Side-chain recognition between a minibinder and a PAS domain-containing protein

The target is a PAS domain-containing protein from Desulfuromonadales.

Target sequence: MAAERNAPCPCGSGLKYKKCCLNNGVTATKKLLGITPAELVGNRVEAFRRNDFGFIYDTYHPESNFRLQFPSRSDYIKYGQATLDKDYRINSCDILQHRQLNETRAQVLFFLSVHYQRQDLEYFELSEFHLHQGQWYYLESHRLERAEFSGSVEEITYEKMEQSGICF

Starting binder, the initial template: GSELLDEGDGFPEITVEQIEDVFDDDETNEFLRRAIEANEVKLEKYLKKPNSNPDKIRKIERRIDRLERILEEREQ

A model of the two together, with the target as the first chain:
């Protein structure tokens, strides 16, 4: 059942639904206009910090392997709330490099530090973004654990990441 | 192993046990079917790339085999 137009918006903003999510469409979609892939990485990190699994879902590319595994937005939110909410925290995200490969493809190389199940974990991530209907969406990534790279964080390269594990 | 599924973009790996804790048996079986399909898509992409890492290909193949066995046992 959709929220009434004059009722408080279910997103928790305190605004009427008609002046918030109803009139502005999906809030994540509106916020994505003009957002670069590097900014999207930061926005997704903040979404994980506030447990906004809807934003995470909405910023995956519709044709991503993620969407194949989680075709239901509500199922992903249920999973995220049940499994990630209490045990997962992002300590830091350092964007190291970014590049645009062509008009519709871009990449961001970043270093992520997280706390999960009482452990600190660190990875390099090379994430790929595709432009779809005027907005950038996360499609897939390569991941390399910090311990598997002997150089300093700043020495990581796109080539090394492309030879590493793929997260599709 | 305990790790069976990737979430992507560097976050914690998804396990069958986590899915079983959140979803009912029918939903879990459907998730397993989709995870198998997703890994088959991933495998196809690796196989099309020149100079693909054969260790990564074998890892994906083993994951598919493991997921198929789990699903078969659950559906018996």
């Amino acid at each position: 059942m959709a929220a009434e137009r004059n009722a408080p918006c279910p997103c928790g903003s305190g605004l009427k639904y008609k002046k918030c999510c109803l009139n502005n469409g999906v809030t994540a979609t509106k916020k994505l206009l003009g957002i670069t892939p590097a900014e999207l990485v930061g926005n997704r990190v903040e979404a994980f910090r506030r447990n906004d699994f809807g934003f995470i879902y909405d910023t995956y590319h519709p044709e991503s392997n993620f969407r194949l595994q989680f075709p239901s937005r509500s199922d992903y939110i249920k999973y995220g709330q049940a499994t990630l909410d209490k045990d997962y925290r992002i300590n830091s995200c350092d964007i190291l490099q970014h590049r645009q490969l062509n008009e519709t493809r871009a990449q961001v190389l970043f270093f992520l530090s997280v706390h999960y199940q009482r452990q600190d974990l660190e990875y390099f991530e090379l994430s790929e973004f595709h432009l779809h209907q005027g907005q950038w969406y996360y499609l897939e990534s390569h991941r390399l654990e910090r311990a598997e790279f002997s150089g300093s964080v700043e020495e990581i390269t796109y080539e090394k990441m492309e030879q590493s594990g793929i997260c599709f | 192993g305990s790790e069976l599924l990737d979430e992507g973009d560097g976050f914690p790996e998804i396990t069958v046990e986590q899915i079983e804790d959140v979803f009912d048996d029918d939903e879990t079986n459907e998730f397993l079917r989709r995870a198998i399909e997703a890994n088959e898509v991933k495998l196809e992409k690796y196989l099309k790339k020149p100079n693909s890492n054969p260790d990564k290909i074998r890892k994906i193949e083993r994951r598919i085999d493991r997921l198929e066995r789990i699903l078969e046992e659950r559906e018996q």

All structures and outcomes here are computed predictions, not laboratory measurements.

The first candidate combines the binder substitutions p.Ile14Arg, p.Phe23Tyr, p.Phe31Arg and p.Asn53Gln. Loop residues Ile14 and Phe23 rest against target Tyr79, Phe31 in helix 2 meets target Phe70, and Asn53 grazes target Gln163. Predicted binding is weaker. The binder shifts and its Arg14 finds no steady partner, although Arg31 pairs with target Asp75. Charges probably suit this aromatic surface poorly.

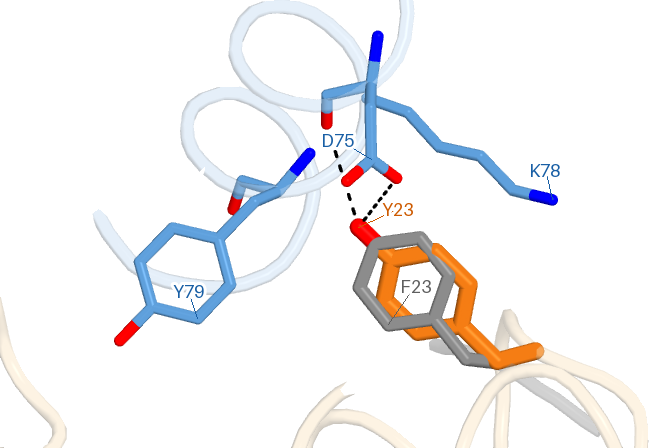
Binder p.Phe23Tyr is shown with the old side chain gray, the new one orange, and target Asp75, Lys78 and Tyr79 blue. The close-ups each come from a single predicted structure, whose polar contacts are dashed; a bond that most other predictions lack is treated as absent in the text.

Next come p.Arg34Leu and p.Ala35Glu in helix 2. Arg34 lies against target Gln69 and Pro71 and hydrogen-bonds to the backbone of Gln69, a residue that Ala35 only brushes. The pair weakens predicted binding. Glu35 bonds to target Gln69, but Leu34 keeps only the proline contact and the binder moves. Leucine's side chain cannot donate a hydrogen bond, which may remove an anchor.

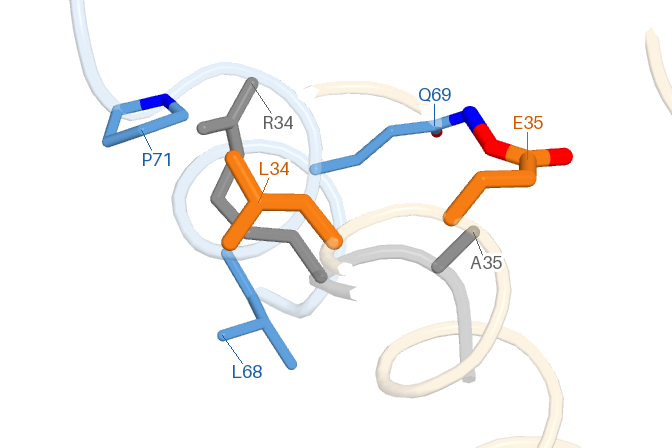
Binder p.Arg34Leu and p.Ala35Glu appear with target Leu68, Gln69 and Pro71.

In the same helix, p.Ala38Glu and p.Lys45Arg replace an alanine nestled against target Asn65, Leu68 and Gln69 and a lysine paired with target Glu140. Binding is predicted to be weaker. Both new residues keep those partners, but binder Glu37 leaves target Leu68. The contacts give no clear explanation, though partly burying a glutamate may be costly.

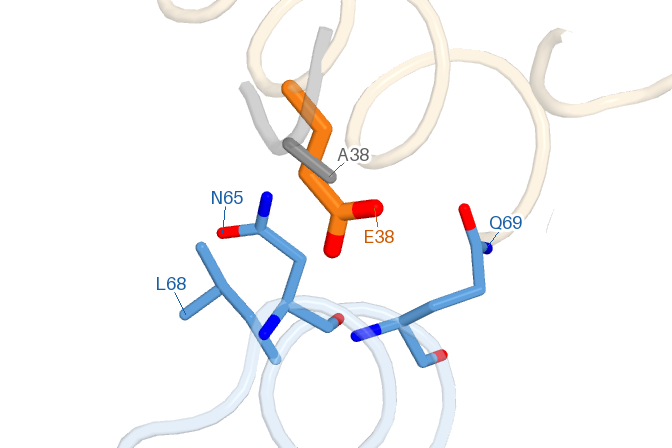
Binder p.Ala38Glu is drawn with target Asn65, Leu68 and Gln69.

The N-terminal loop receives p.Leu5Ile, p.Asp9Ala, p.Pro12Ile and p.Glu13Ile. Asp9 forms a salt bridge with target Arg44, Pro12 touches target Tyr88 and Tyr116, and the other two make only glancing contact. Predicted binding is essentially unchanged, so the template stays. The bridge disappears, while Ala9 gains target Tyr60, Ile12 gains target Phe48 and Leu84, and Ile13 takes over target Tyr116. Added nonpolar contact may offset the lost charge pair.

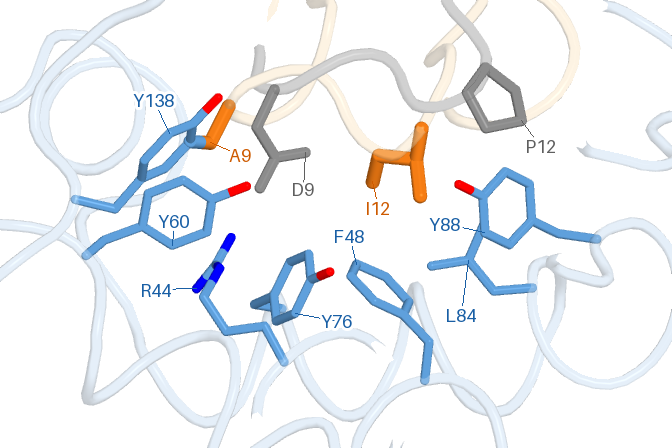
Binder p.Asp9Ala and p.Pro12Ile appear with target Arg44, Phe48, Tyr60, Leu84 and Tyr88.

Another candidate pairs p.Asp6Leu with p.Tyr46Arg. Loop residue Asp6 skims target Gln69, while Tyr46 in helix 2 covers target Ile166 and Phe168. The prediction hardly moves, and neither substitution is kept. Arg46 gives up the tyrosine's contacts as Leu6 settles against target Gln69 and Phe70, plausibly trading one hydrophobic patch for another.

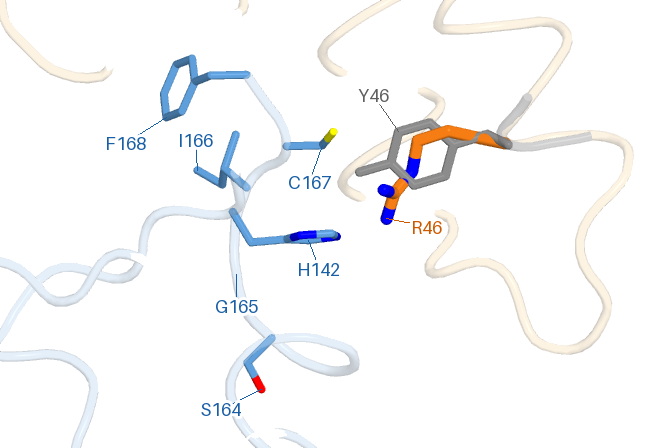
Binder p.Tyr46Arg is shown with target His142, Ile166, Cys167 and Phe168.

The substitutions p.Gly10Asp, p.Pro12Phe, p.Tyr46Met and p.Lys56Thr arrive together. Gly10 bonds through its backbone to target Tyr123 and Glu125, Pro12 and Tyr46 pack as above, and Lys56 in helix 3 grazes target Ser164 and Gly165. Predicted binding is comparable, leaving the template in place. In a shifted arrangement, Asp10 loses those bonds, Met46 disengages, and Phe12 meets target Tyr123, Arg143 and Glu145. The new ring contacts may compensate.

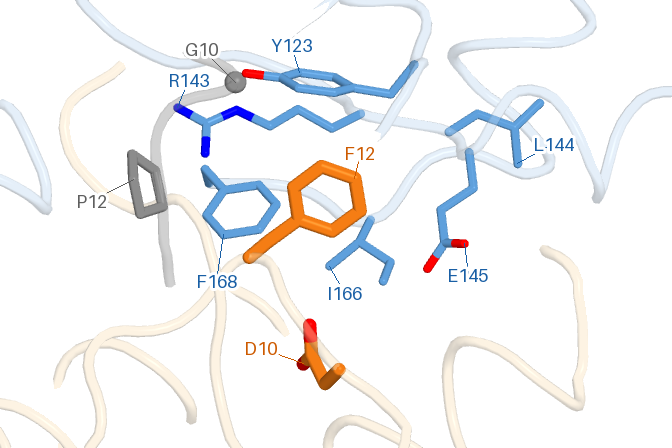
Binder p.Pro12Phe and p.Gly10Asp appear with target Tyr123, Arg143 and Glu145, the old binder overlaid on the new pose.

Now p.Gln18Ile in helix 1 accompanies p.Ala38Thr. Gln18 touches target Thr83 and bonds to target Tyr116, and Ala38 faces target Asn65, Leu68 and Gln69. Predicted binding is stronger, and this candidate becomes the template. Ile18 adds packing against target Tyr79, while Thr38 adds packing against target Asn65 and a hydrogen bond to target Gln69. Threonine's methyl and hydroxyl seem suited to this partly polar site, though either substitution could be responsible.

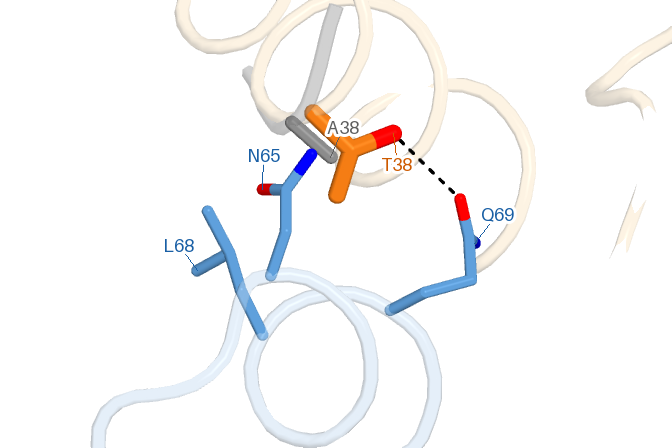
Binder p.Ala38Thr is drawn with target Asn65, Leu68 and Gln69.

On this template, p.Glu7Gln joins p.Lys45Arg. Loop residue Glu7 bonds through its backbone to target Arg143, and Lys45 engages target Glu140 and Ile166. Predicted binding stays level, and the pair is set aside. Those contacts persist, and Gln7 adds target Tyr79 and Phe168, but binder Val22 and Phe23 lose some packing. Gains and losses perhaps cancel.

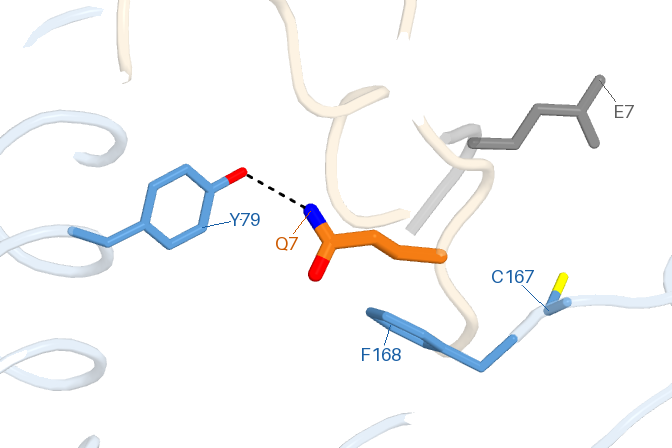
Binder p.Glu7Gln appears with target Tyr79, Cys167 and Phe168, the old binder overlaid on the new pose.

The following candidate couples p.Glu7Gln with the reversion p.Ile18Gln, altering the neighbors of target Arg143 and of target Tyr79 and Thr83, respectively. Little changes in predicted binding, so the template stands. Gln7 bonds to target Tyr60, Tyr76 and Tyr79, while Gln18 preserves the isoleucine's packing and also bonds to Tyr79. Isoleucine thus looks dispensable, hinting that Thr38 mattered more earlier.

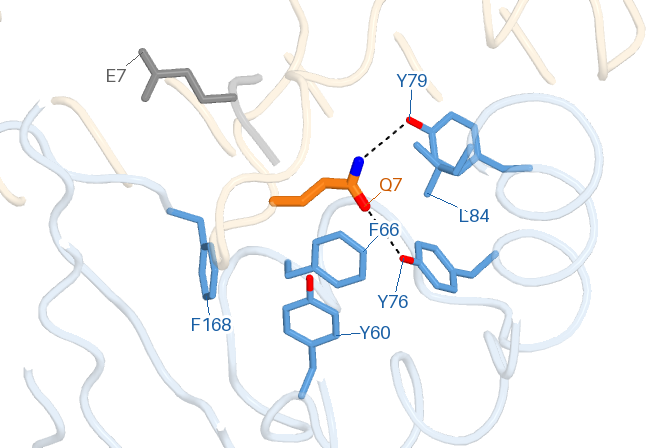
Binder p.Glu7Gln appears with target Tyr60, Phe66, Tyr76 and Tyr79, the old binder overlaid on the new pose.

With p.Pro12Tyr and p.Arg34Ala, the residues replaced are the proline against target Tyr88 and Tyr116 and the arginine bonded to target Gln69. Predicted binding is far weaker. The binder repositions, Tyr12 turns to target Tyr76, Tyr79 and Leu84, and Ala34 retains only target Pro71. This again suggests an anchoring role for Arg34, although losing proline's rigidity may also contribute.

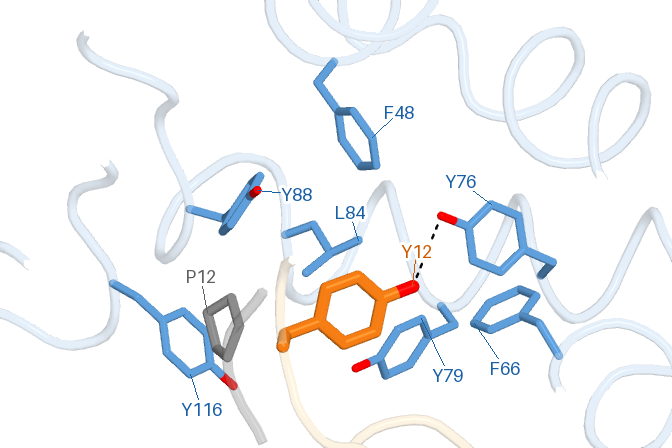
Binder p.Pro12Tyr is shown with target Tyr76, Tyr79, Leu84, Tyr88 and Tyr116.

Two loop substitutions follow, p.Asp6Glu and p.Phe23Asp. Asp6 merely brushes target Phe168, whereas Phe23 leans on target Asp75 and Tyr79. The result is much weaker predicted binding. Asp23 has no stable partner, the binder shifts, and its Ile19 also leaves target Tyr79. A likely cause is the exchange of a packing ring for a carboxylate near the target's acidic Asp75.

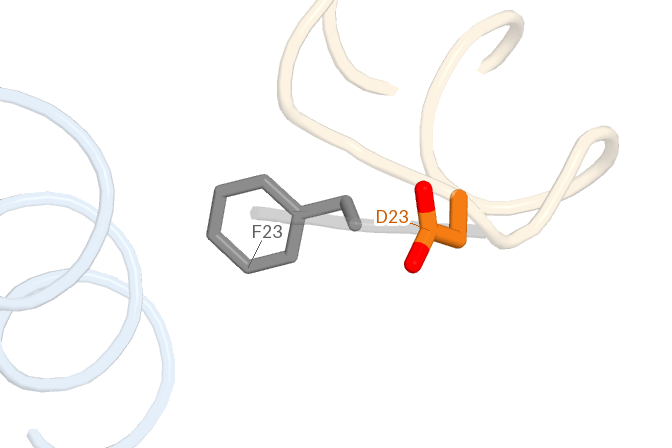
Binder p.Phe23Asp is shown with the old binder overlaid on the new pose and no target residue near enough to draw.

Next, p.Glu7Gln is paired with p.Lys42Leu. Glu7 has its backbone bond to target Arg143, and Lys42 in helix 2 lies along target Ile166 and bonds to its backbone. Binding is predicted to be stronger, and both substitutions enter the template. Gln7 adds target Tyr79 and Phe168, while Leu42 keeps the packing without the hydrogen bond. Since earlier Gln7 candidates brought no gain, leucine's fit to a nonpolar patch is the likelier reason, though it is never tested alone.

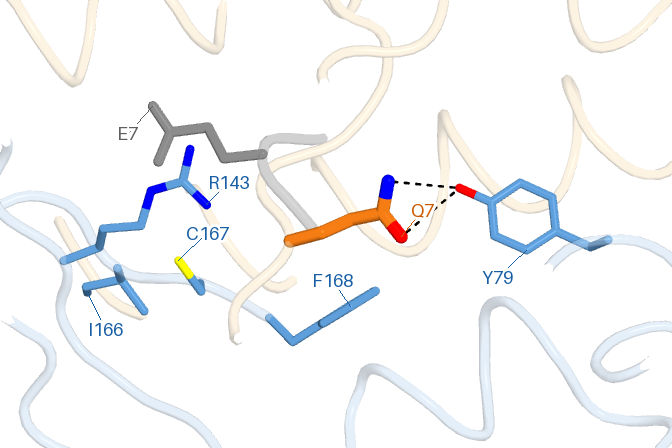
Binder p.Glu7Gln is drawn with target Tyr79, Arg143 and Phe168.

A further candidate carries p.Asp9Met, p.Gly10Phe, p.Arg34Trp and p.Thr38Tyr. Asp9 pairs with target Arg44, Gly10 lies lightly among target residues including Tyr88, Leu112 and Glu125, and Arg34 and Thr38 both bond to target Gln69. Predicted binding becomes far weaker. The binder cannot be placed reliably, so its new contacts are unknown. Bulky side chains may crowd both sites while displacing polar interactions.

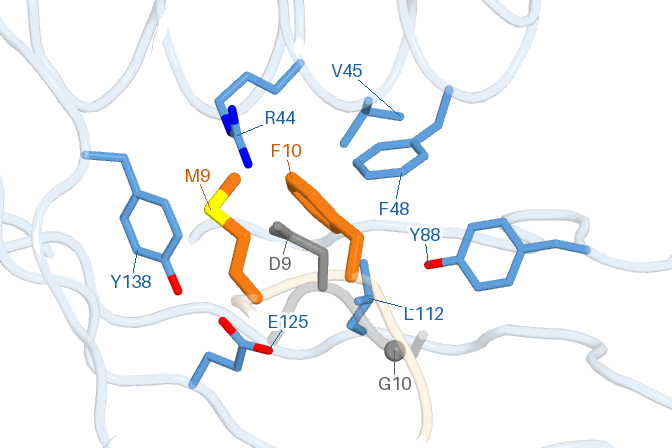
Binder p.Asp9Met and p.Gly10Phe appear with target Arg44, Phe48, Tyr88, Leu112 and Glu125.

Then come p.Asp6Phe, p.Ile14Leu, p.Val22Gln and p.Glu37Leu. Asp6 shares a backbone hydrogen bond with target Phe168, Ile14 touches target Tyr79, Val22 in helix 1 meets target Lys78 and Ala82, and Glu37 skims target Leu68. Weaker predicted binding results. The binder moves, and Phe6 and Leu14 lack steady contacts, although Gln22 stays with the valine's partners. Nonpolar groups apparently achieve little where they fail to seat.

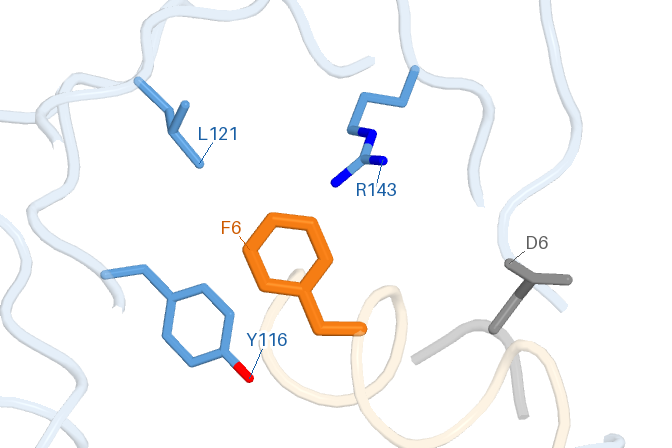
Binder p.Asp6Phe appears with target Tyr116, Leu121 and Arg143, the old binder overlaid on the new pose.

Another combination is p.Ile18Gln, p.Glu40Arg, p.Lys45Arg and p.Arg63Lys. Ile18 touches target Thr83, Lys45 engages target Glu140, Ile166 and Phe168, and the helical Glu40 and Arg63 have no lasting target partner. Predicted binding is stronger, and all four are retained. The binder shifts, Gln18 adds packing and a hydrogen bond with target Tyr79, and Arg45 keeps only the salt bridge. Arg40 and Lys63 remain off the interface, while binder Asp6 now pairs with target Arg143. The gain may reflect this overall reseating, and no single substitution can be credited.

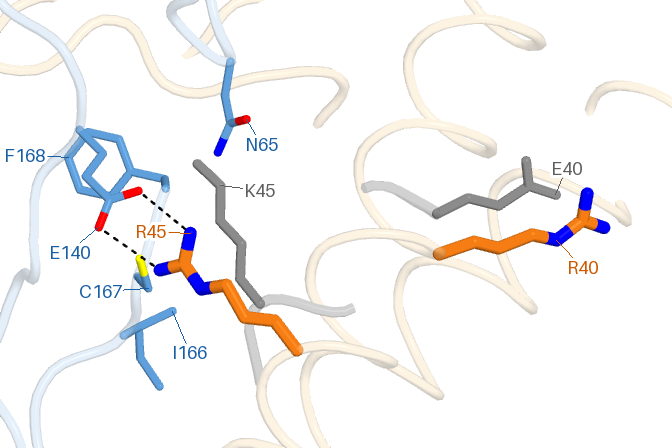
Binder p.Lys45Arg and p.Glu40Arg are shown with target Asn65, Glu140, Ile166 and Phe168.

This candidate is the best overall, with far stronger predicted binding than the starting binder. It carries p.Glu7Gln, p.Ala38Thr, p.Glu40Arg, p.Lys42Leu, p.Lys45Arg and p.Arg63Lys, with position 18 back to glutamine.

Final sequence: GSELLDQGDGFPEITVEQIEDVFDDDETNEFLRRAIETNRVLLERYLKKPNSNPDKIRKIERKIDRLERILEEREQ

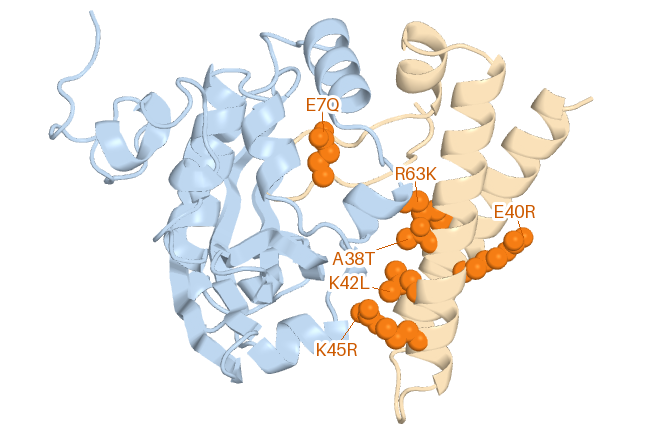
The final complex shows the target in pale blue, the binder in pale orange, and side chains that differ from the start as orange spheres.

Although substitutions are only ever tested in groups, the predictions favor a recognizable pattern. Nonpolar binder residues cover the target's aromatic surfaces: Phe11 and Pro12 at target Phe48, and Ile14, Ile19, Phe23 and Phe31 across target Phe70 and Tyr79. Neutral amides at binder positions 7 and 18 hydrogen-bond to target tyrosines. Along helix 2, the predictions favor Arg34 reaching the backbone of target Gln69, a compact Thr38 beside it, Leu42 near target Ile166 and Cys167, and a positive charge at position 45 opposite target Glu140. They disfavor candidates that put charges at binder positions 14, 23 or 31, remove Arg34, or place glutamate or tyrosine at position 38.